The starting design was a 75-residue helical minibinder aimed at the regulatory protein RecX from Luteococcus, and it lay against its target along its first two helices. All structures and effects on binding described here came from computation, and none was measured.

Target sequence: MAFQQRRRRRPAQEAPAQADGPDANPMDVAREIALRRLTLRDHSRQELDEALAAKEVPEDVREALLARFEELGLVNDQNFAEQWTRARRSSRKLSRAAVRRELQAKGIDRDLIDETLEPIDHESEVELATELARKKWRSVHSLPREVAYRRMAGTLARKGYSSSVVTQVLREVVQAEPEEF

Starting binder sequence: MIMKKIFNKLFDPFRKAIKKGESLEELEDMLEIMELLVEIFEKKSSNSSVSKSEMDELKEVLRELKPLFEKLKKK

Here is the predicted structure of the unmutated complex.
Amino acid sequence: MAFQQRRRRRPAQEAPAQADGPDANPMDVAREIALRRLTLRDHSRQELDEALAAKEVPEDVREALLARFEELGLVNDQNFAEQWTRARRSSRKLSRAAVRRELQAKGIDRDLIDETLEPIDHESEVELATELARKKWRSVHSLPREVAYRRMAGTLARKGYSSSVVTQVLREVVQAEPEEF
Amino acid sequence: MIMKKIFNKLFDPFRKAIKKGESLEELEDMLEIMELLVEIFEKKSSNSSVSKSEMDELKEVLRELKPLFEKLKKK
């Protein structure tokens, strides 16, 4: 059971020995910190643990809170990994390798990352990189060919696409005529 | 809309806990989490133009759930 003081349902209950001491259970404080972050976006378990640690929440409190939130479904690394991958590929056009690095940084288990990224094959990589390259081509097609190629290759490399994907995609895009011109 | 998504994540576990006859302590803990979410969202709405109709919906859900819990407390 959480502190009644943390719920703010009753008049304030002061700590009897000291006026400035914390008047709330550490678990109630941790719960509020965690929920505030989750209202902004989903978090991985490790992400939320680090945020609580940065607020000096004791380790035993963090473990209990995270176990409870996992039980309730408020924290779910499988769901996080799936949604993160989908969002990063659709909005940022990140390669499989770049998304893998991001999920690793979020502390997602290696086996879960492998499972999440398994459907992303070479054809899927080429498709996404081609979308990005065609958009970039519209802004650089009037430049000298070597300059345009270098800028497009740089754009794809920053998204983490392999050199084989970059080479294939740029060969196809540079040879294609712009649809509007 | 984010607050409604998080709130809904707790609905199924809460309903299952009632059906299973989980302890009153478990149900109270879930209600406390839901109430804290509404308080957090209220503070955000005063700072960021969050829809008042969404807040009214969430508060209405809580108003429906609290009497059910209190009824269970009385046996």

From the binder's first helix, Ile6 rested against target Leu38 and Leu74, Leu10 met target Leu72 and Leu74, and Lys9 formed a salt bridge with target Asp42. From the second helix, Ile33, Leu36, Leu37 and Ile40 gathered around target Leu35, while Met30 lay against target Leu72. Charged residues bordered this hydrophobic patch. Binder Glu26 paired with target Arg68, binder Glu32 with target Arg31, and binder Asp29 with both arginines. Like charges also met, with binder Glu26 near target Glu71 and binder Lys43 near target Arg36.

Each candidate below carried swaps in the binder and was compared with the baseline, meaning the best design up to that point.

Consider first Asp29→Gly/Ile40→Met, which was predicted to worsen binding greatly. Binder Asp29 had bridged target Arg31 and Arg68, and Ile40 had nestled against target Leu35 and Arg36. The candidate could not be placed reliably on the target, so its new contacts were unknown. Glycine removes the charge and tends to destabilize a helix, while methionine replaces a compact, branched side chain with a flexible one. Either could have contributed, and neither was kept.

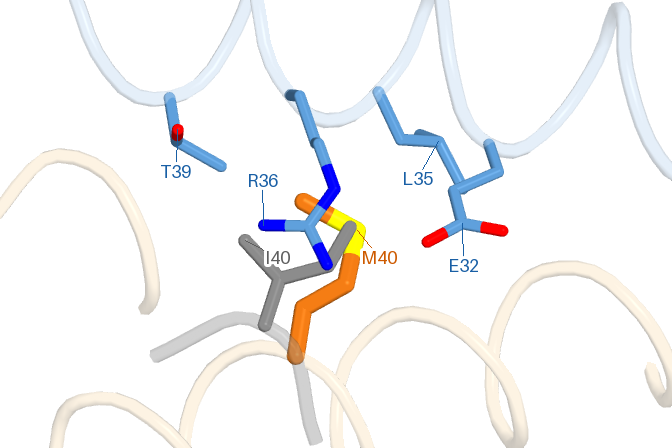
The Ile40→Met swap beside target Glu32, Leu35, Arg36 and Thr39, with the old side chain in gray, the new one in orange and target residues in blue. Each close-up shows one of several predicted models, with close polar atoms joined by dashes; the text counts only contacts that most of the models share.

When Lys9→Glu/Lys44→Leu was introduced, the prediction was looser binding. Binder Lys9 had paired with target Asp42, whereas Lys44 had only grazed target Thr39 and Leu40. No dependable bound structure emerged. A glutamate at position 9 might have been repelled by Asp42, although its effect could not be separated from that of the new leucine. The starting design remained the baseline.

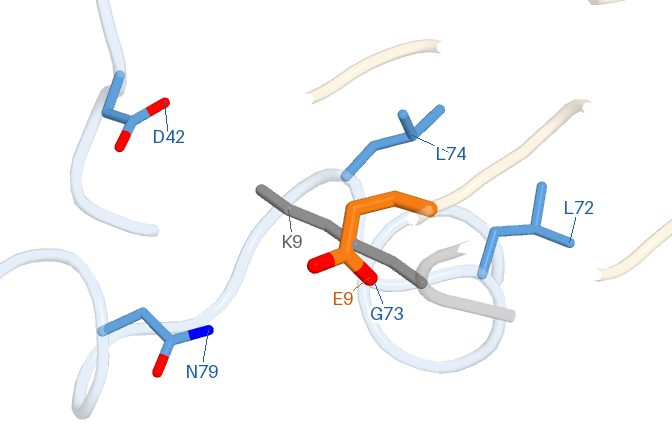
The Lys9→Glu swap with target Asp42, Leu72, Gly73 and Leu74.

The candidate carrying Glu35→Asp/Leu36→Thr roughly matched the baseline in predicted binding. Binder position 35 made no lasting contact with either acid in place. Leu36 had touched target Arg31, Glu32 and Leu35, and the smaller threonine kept Glu32 and Leu35. Elsewhere, binder Lys5 replaced Lys9 as the partner of target Asp42, Ile2 reached target Leu40, and Glu26 traded its salt bridge with target Arg68 for a backbone hydrogen bond. A smaller residue thus seemed tolerable at position 36, but the swaps were not retained.

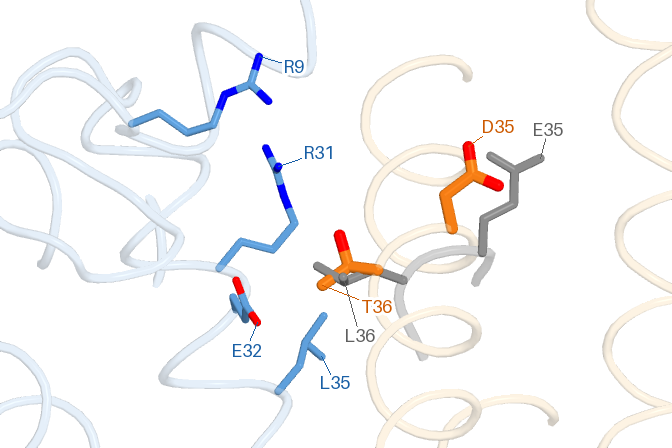
The Leu36→Thr and Glu35→Asp swaps near target Arg31, Glu32 and Leu35.

Now take Glu35→Trp/Lys44→Gln, which tended to leave computed binding alone. Even the large tryptophan found no stable partner on the target, and binder Gln44 merely brushed target Thr39. Binder Glu26 gained a backbone hydrogen bond to target Arg68, while the bridge from binder Lys9 to target Asp42 disappeared. Its loss without an evident penalty suggested that this bridge was dispensable. The baseline stood.

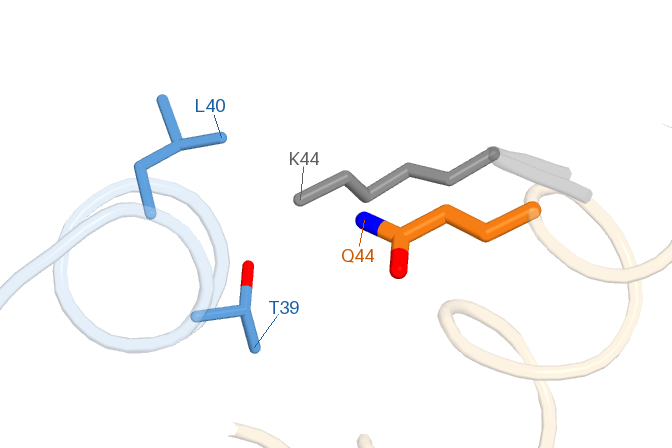
The Lys44→Gln swap next to target Thr39 and Leu40.

With Glu25→Gln/Ile40→Tyr introduced, binding was expected to be far looser. Binder Glu25 had made no persistent contact, but Ile40 had sat against target Leu35 and Arg36, and the candidate had no trustworthy docked arrangement. The bulky, polar-tipped tyrosine may have fitted poorly where isoleucine had been. Since the methionine candidate had also fared badly, position 40 looked selective, though neither swap there was tested alone. This pair was discarded.

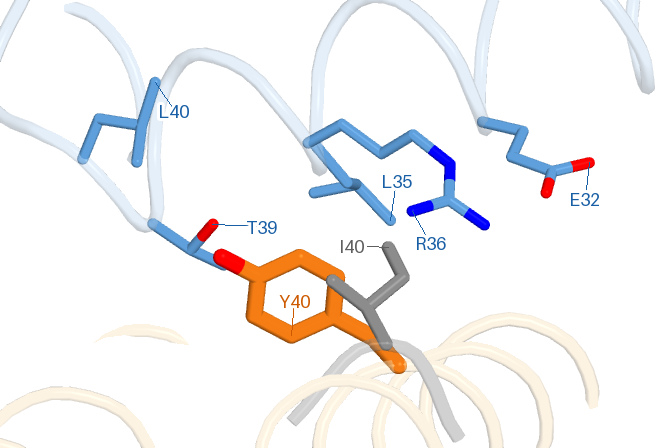
The Ile40→Tyr swap, overlaid on the baseline's pose, with target Leu35, Arg36, Thr39 and Leu40.

The binder bearing Glu32→Asp/Lys43→Glu outperformed the baseline in predicted binding. Binder Lys43 had placed a positive charge beside target Arg36, and glutamate turned that repulsion into a salt bridge. Meanwhile, the shorter binder Asp32 gave up the salt bridge with target Arg31 and scarcely reached it. Binder Ile2 also gained contact with target Leu40, Ile40 with target Thr39, and Lys5 with target Asp42. The charge reversal was the likeliest source of the gain, although the swaps were not separated. Both passed into the new baseline.

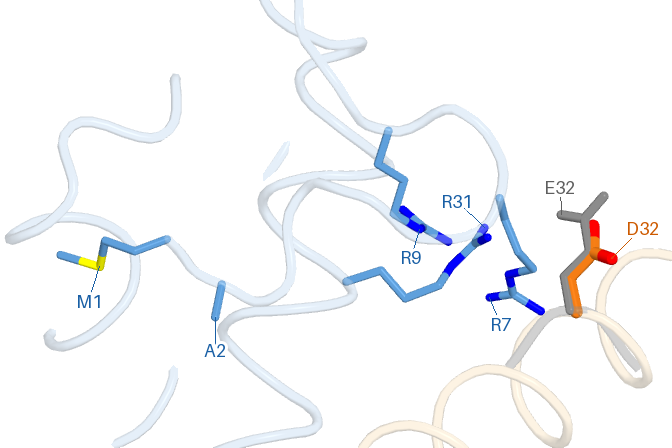
The Glu32→Asp swap with target Arg7, Arg9 and Arg31.

Consider Lys9→Leu/Leu36→Glu, which was computed to worsen binding sharply. In the baseline, binder Lys9 paired with target Asp42 and leaned on target Leu74, while Leu36 covered target Arg31, Glu32 and Leu35. The candidate yielded no credible complex. A carboxylate at position 36 would have lain against the hydrophobic Leu35 and near the acidic Glu32, plausibly a harsher change than the small, neutral threonine. The swap at position 9 may have added to the loss, and both were dropped.

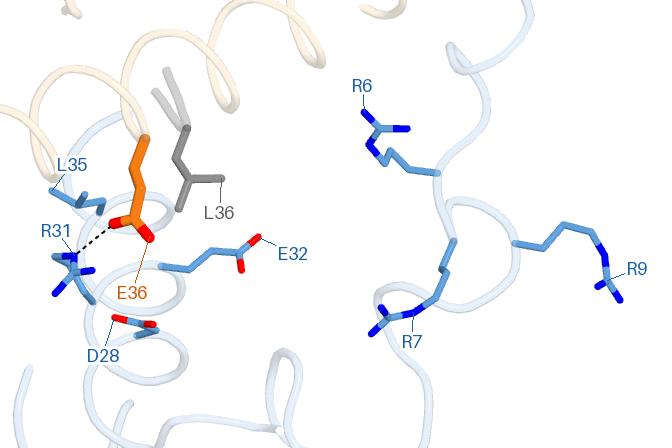
The Leu36→Glu swap among target Asp28, Arg31, Glu32 and Leu35.

Introducing Lys5→Leu/Ile33→Leu gave essentially steady binding in the prediction. Binder Leu5 lost the lysine's bridge to target Asp42, and Lys9 lost its bridge as well, again suggesting that Asp42 mattered little. At binder position 33, leucine kept contact with target Arg31 but exchanged target Leu35 for Phe69. Binder Ile6 shifted from target Leu74 to Thr39, which Ile40 no longer touched. Either aliphatic side chain apparently served at position 33, and the baseline was unchanged.

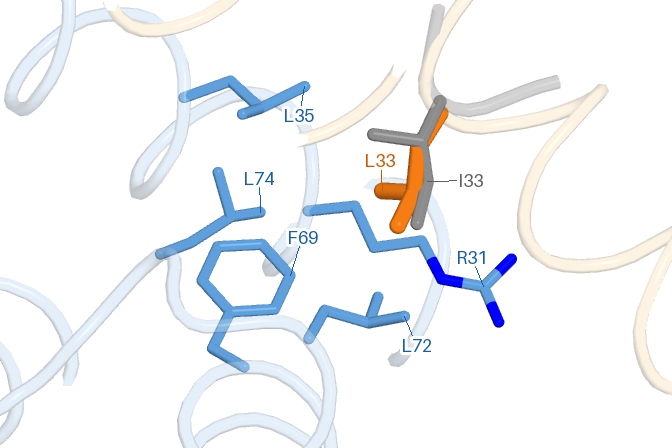
The Ile33→Leu swap with target Arg31, Leu35, Phe69, Leu72 and Leu74.

The candidate with Glu35→Ile/Glu43→Ile underperformed the baseline in modelled binding. Binder position 35 still stayed clear of the target, but Ile43 made only glancing contact with target Arg36, where glutamate had formed a salt bridge. Target Thr39 also changed partners, from binder Ile40 and Phe41 to Met3 and Ile6. The result supported the inference that a negative charge at position 43 was useful in itself, beyond removing the original lysine. Glu43 stayed, as did Glu35.

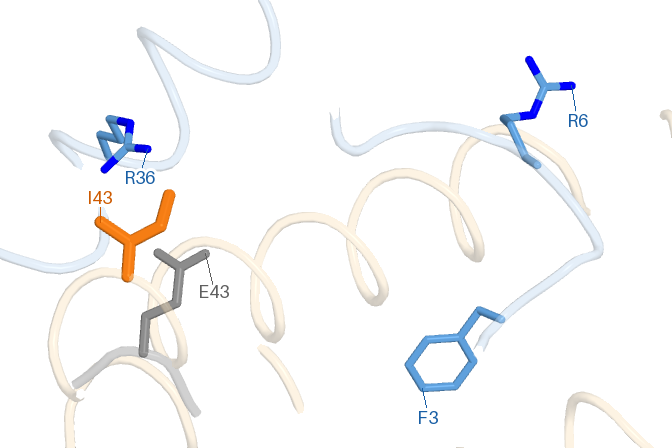
The Glu43→Ile swap near target Phe3, Arg6 and Arg36.

Next, take Asp29→Ile/Glu35→Tyr, which was predicted to weaken binding. Binder Ile29 could not reproduce the aspartate's salt bridges with target Arg31 and Arg68, and only skimmed Arg31. Tyr35 did not engage the target. Binder Ile6 moved from target Leu74 to Thr39, and Lys9 left target Asp42 and Leu74 for a hydrogen bond to the backbone of target Gly73. As with the glycine candidate, removing the acid between the arginines was a plausible cause of the decline. Neither swap was adopted.

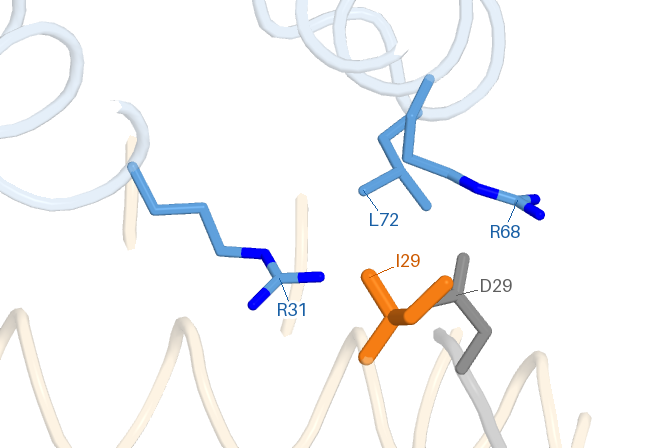
The Asp29→Ile swap with target Arg31, Arg68 and Leu72.

When Leu36→Phe was introduced alone, the computed result was looser binding. The ring still touched target Arg31 and Leu35 but lost target Glu32. Farther away, the salt bridges from binder Lys9 to target Asp42 and from binder Glu26 to target Arg68 disappeared. Such losses had also accompanied the harmless threonine candidate, so they were an insufficient explanation. More likely, the site accommodated a modest, uncharged side chain better than a rigid aromatic ring. Leucine was retained.

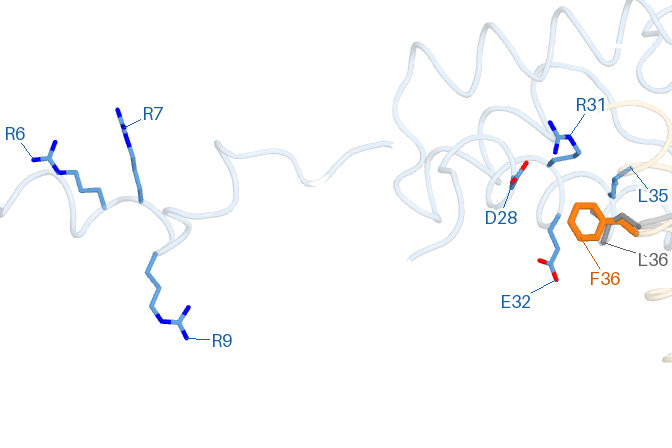
The Leu36→Phe swap beside target Asp28, Arg31, Glu32 and Leu35.

The binder carrying Glu39→Asp about equalled the baseline in expected binding. Neither side chain held a consistent contact with the target, so shortening the acid while preserving its charge had little to disturb. The swap was not carried forward.

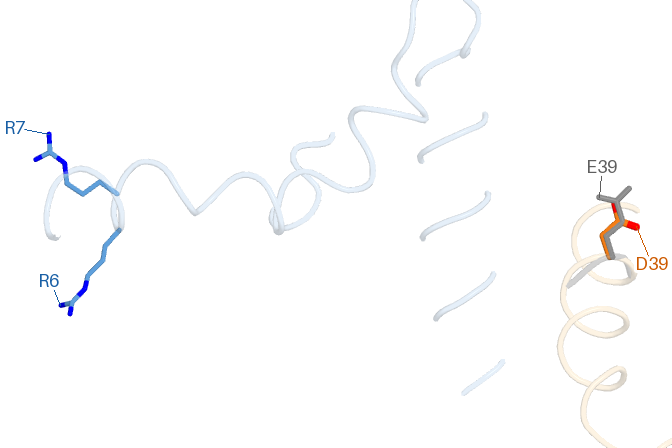
The Glu39→Asp swap with target Arg6 and Arg7.

Consider Asp32→Glu/Ile33→Arg, which greatly worsened predicted binding. Binder Asp32 had hardly touched target Arg31, while Ile33 had rested against target Arg31 and Leu35. The candidate's position on the target was left uncertain. Because glutamate at position 32 had been accommodated in the starting design, suspicion fell mainly on Arg33, which would have brought a long, positive side chain into a hydrophobic contact beside another arginine. The baseline was kept.

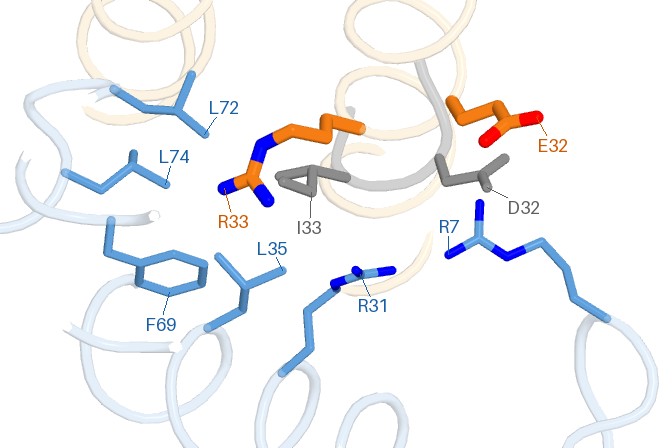
The Ile33→Arg and Asp32→Glu swaps, overlaid on the baseline's pose, with target Arg31, Leu35, Phe69, Leu72 and Leu74.

With Pro67→Glu introduced, the prediction was tighter binding. This position lay in the binder's third helix and had no sustained contact with the target before or after, so the contacts did not explain the gain. Proline lacks the backbone amide hydrogen needed for regular helical bonding, and replacing it may have steadied the binder's fold. Glu67 joined the baseline.

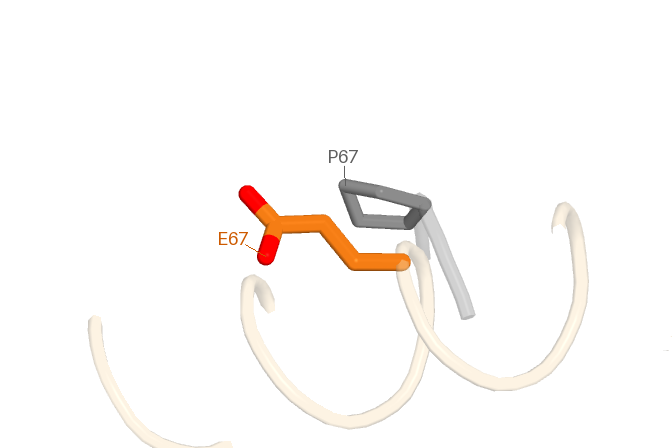
The Pro67→Glu swap, with no target residue close enough to be drawn.

The candidate bearing Pro13→Glu/Met30→Ile surpassed the baseline in computed binding. Binder Pro13 had only grazed target Leu72, whereas Glu13 lay against it, presumably through the nonpolar stem of its side chain. Binder Ile30 preserved the methionine's contact with the same leucine. Binder Lys9 moved from target Asp42 and Leu74 to Gly73, and Met3 replaced Phe41 against target Thr39. A more regular first helix or a snugger fit around Leu72 could have helped, but neither swap could be credited alone. Both were kept.

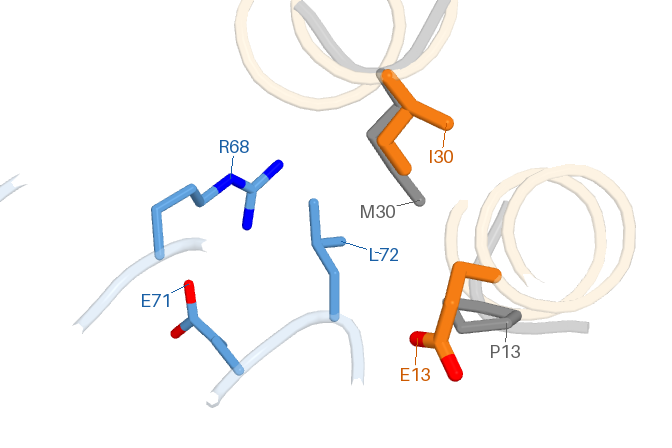
The Pro13→Glu and Met30→Ile swaps with target Arg68, Glu71 and Leu72.

The best design overall therefore carried Pro13→Glu/Met30→Ile/Glu32→Asp/Lys43→Glu/Pro67→Glu. It was predicted to bind far better than the starting design, and its interface was modelled with confidence.

Final binder sequence: MIMKKIFNKLFDEFRKAIKKGESLEELEDILDIMELLVEIFEEKSSNSSVSKSEMDELKEVLRELKELFEKLKKK

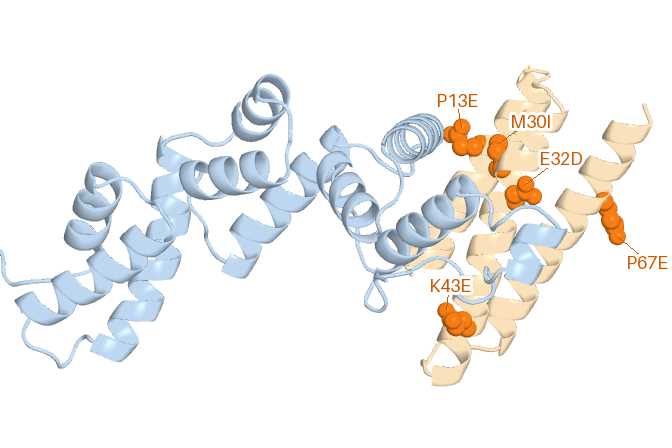
The whole final complex, with the target in pale blue, the binder in pale orange and the side chains that differ from the start as orange spheres.

For this target, the predictions favored a hydrophobic center bordered by acids. Binder Leu36, Leu37 and Ile40 covered target Leu35, with Ile33 alongside against target Arg31. Binder Glu13 and Ile30 met target Leu72, and Leu10 met target Leu74. Binder Ile2, Met3 and Ile6 lay against target Thr39, which also hydrogen-bonded to binder Lys44. Medium-sized aliphatic side chains suited the center, with some latitude for leucine at position 33 and threonine at 36. At the border, the favored residues were Asp29 between target Arg31 and Arg68 and Glu43 opposite target Arg36, with Glu26 also pairing with Arg68. Candidates that replaced the helical prolines fared better, whereas a salt bridge to target Asp42 appeared optional and binder positions 35 and 39 offered no gain.

The predictions disfavored an aromatic ring at binder position 36. On the less direct evidence of paired swaps, they also argued against charges at 33 or 36, methionine or tyrosine at 40, replacing Lys9 with glutamate or leucine, and removing the acid at 29 or 43.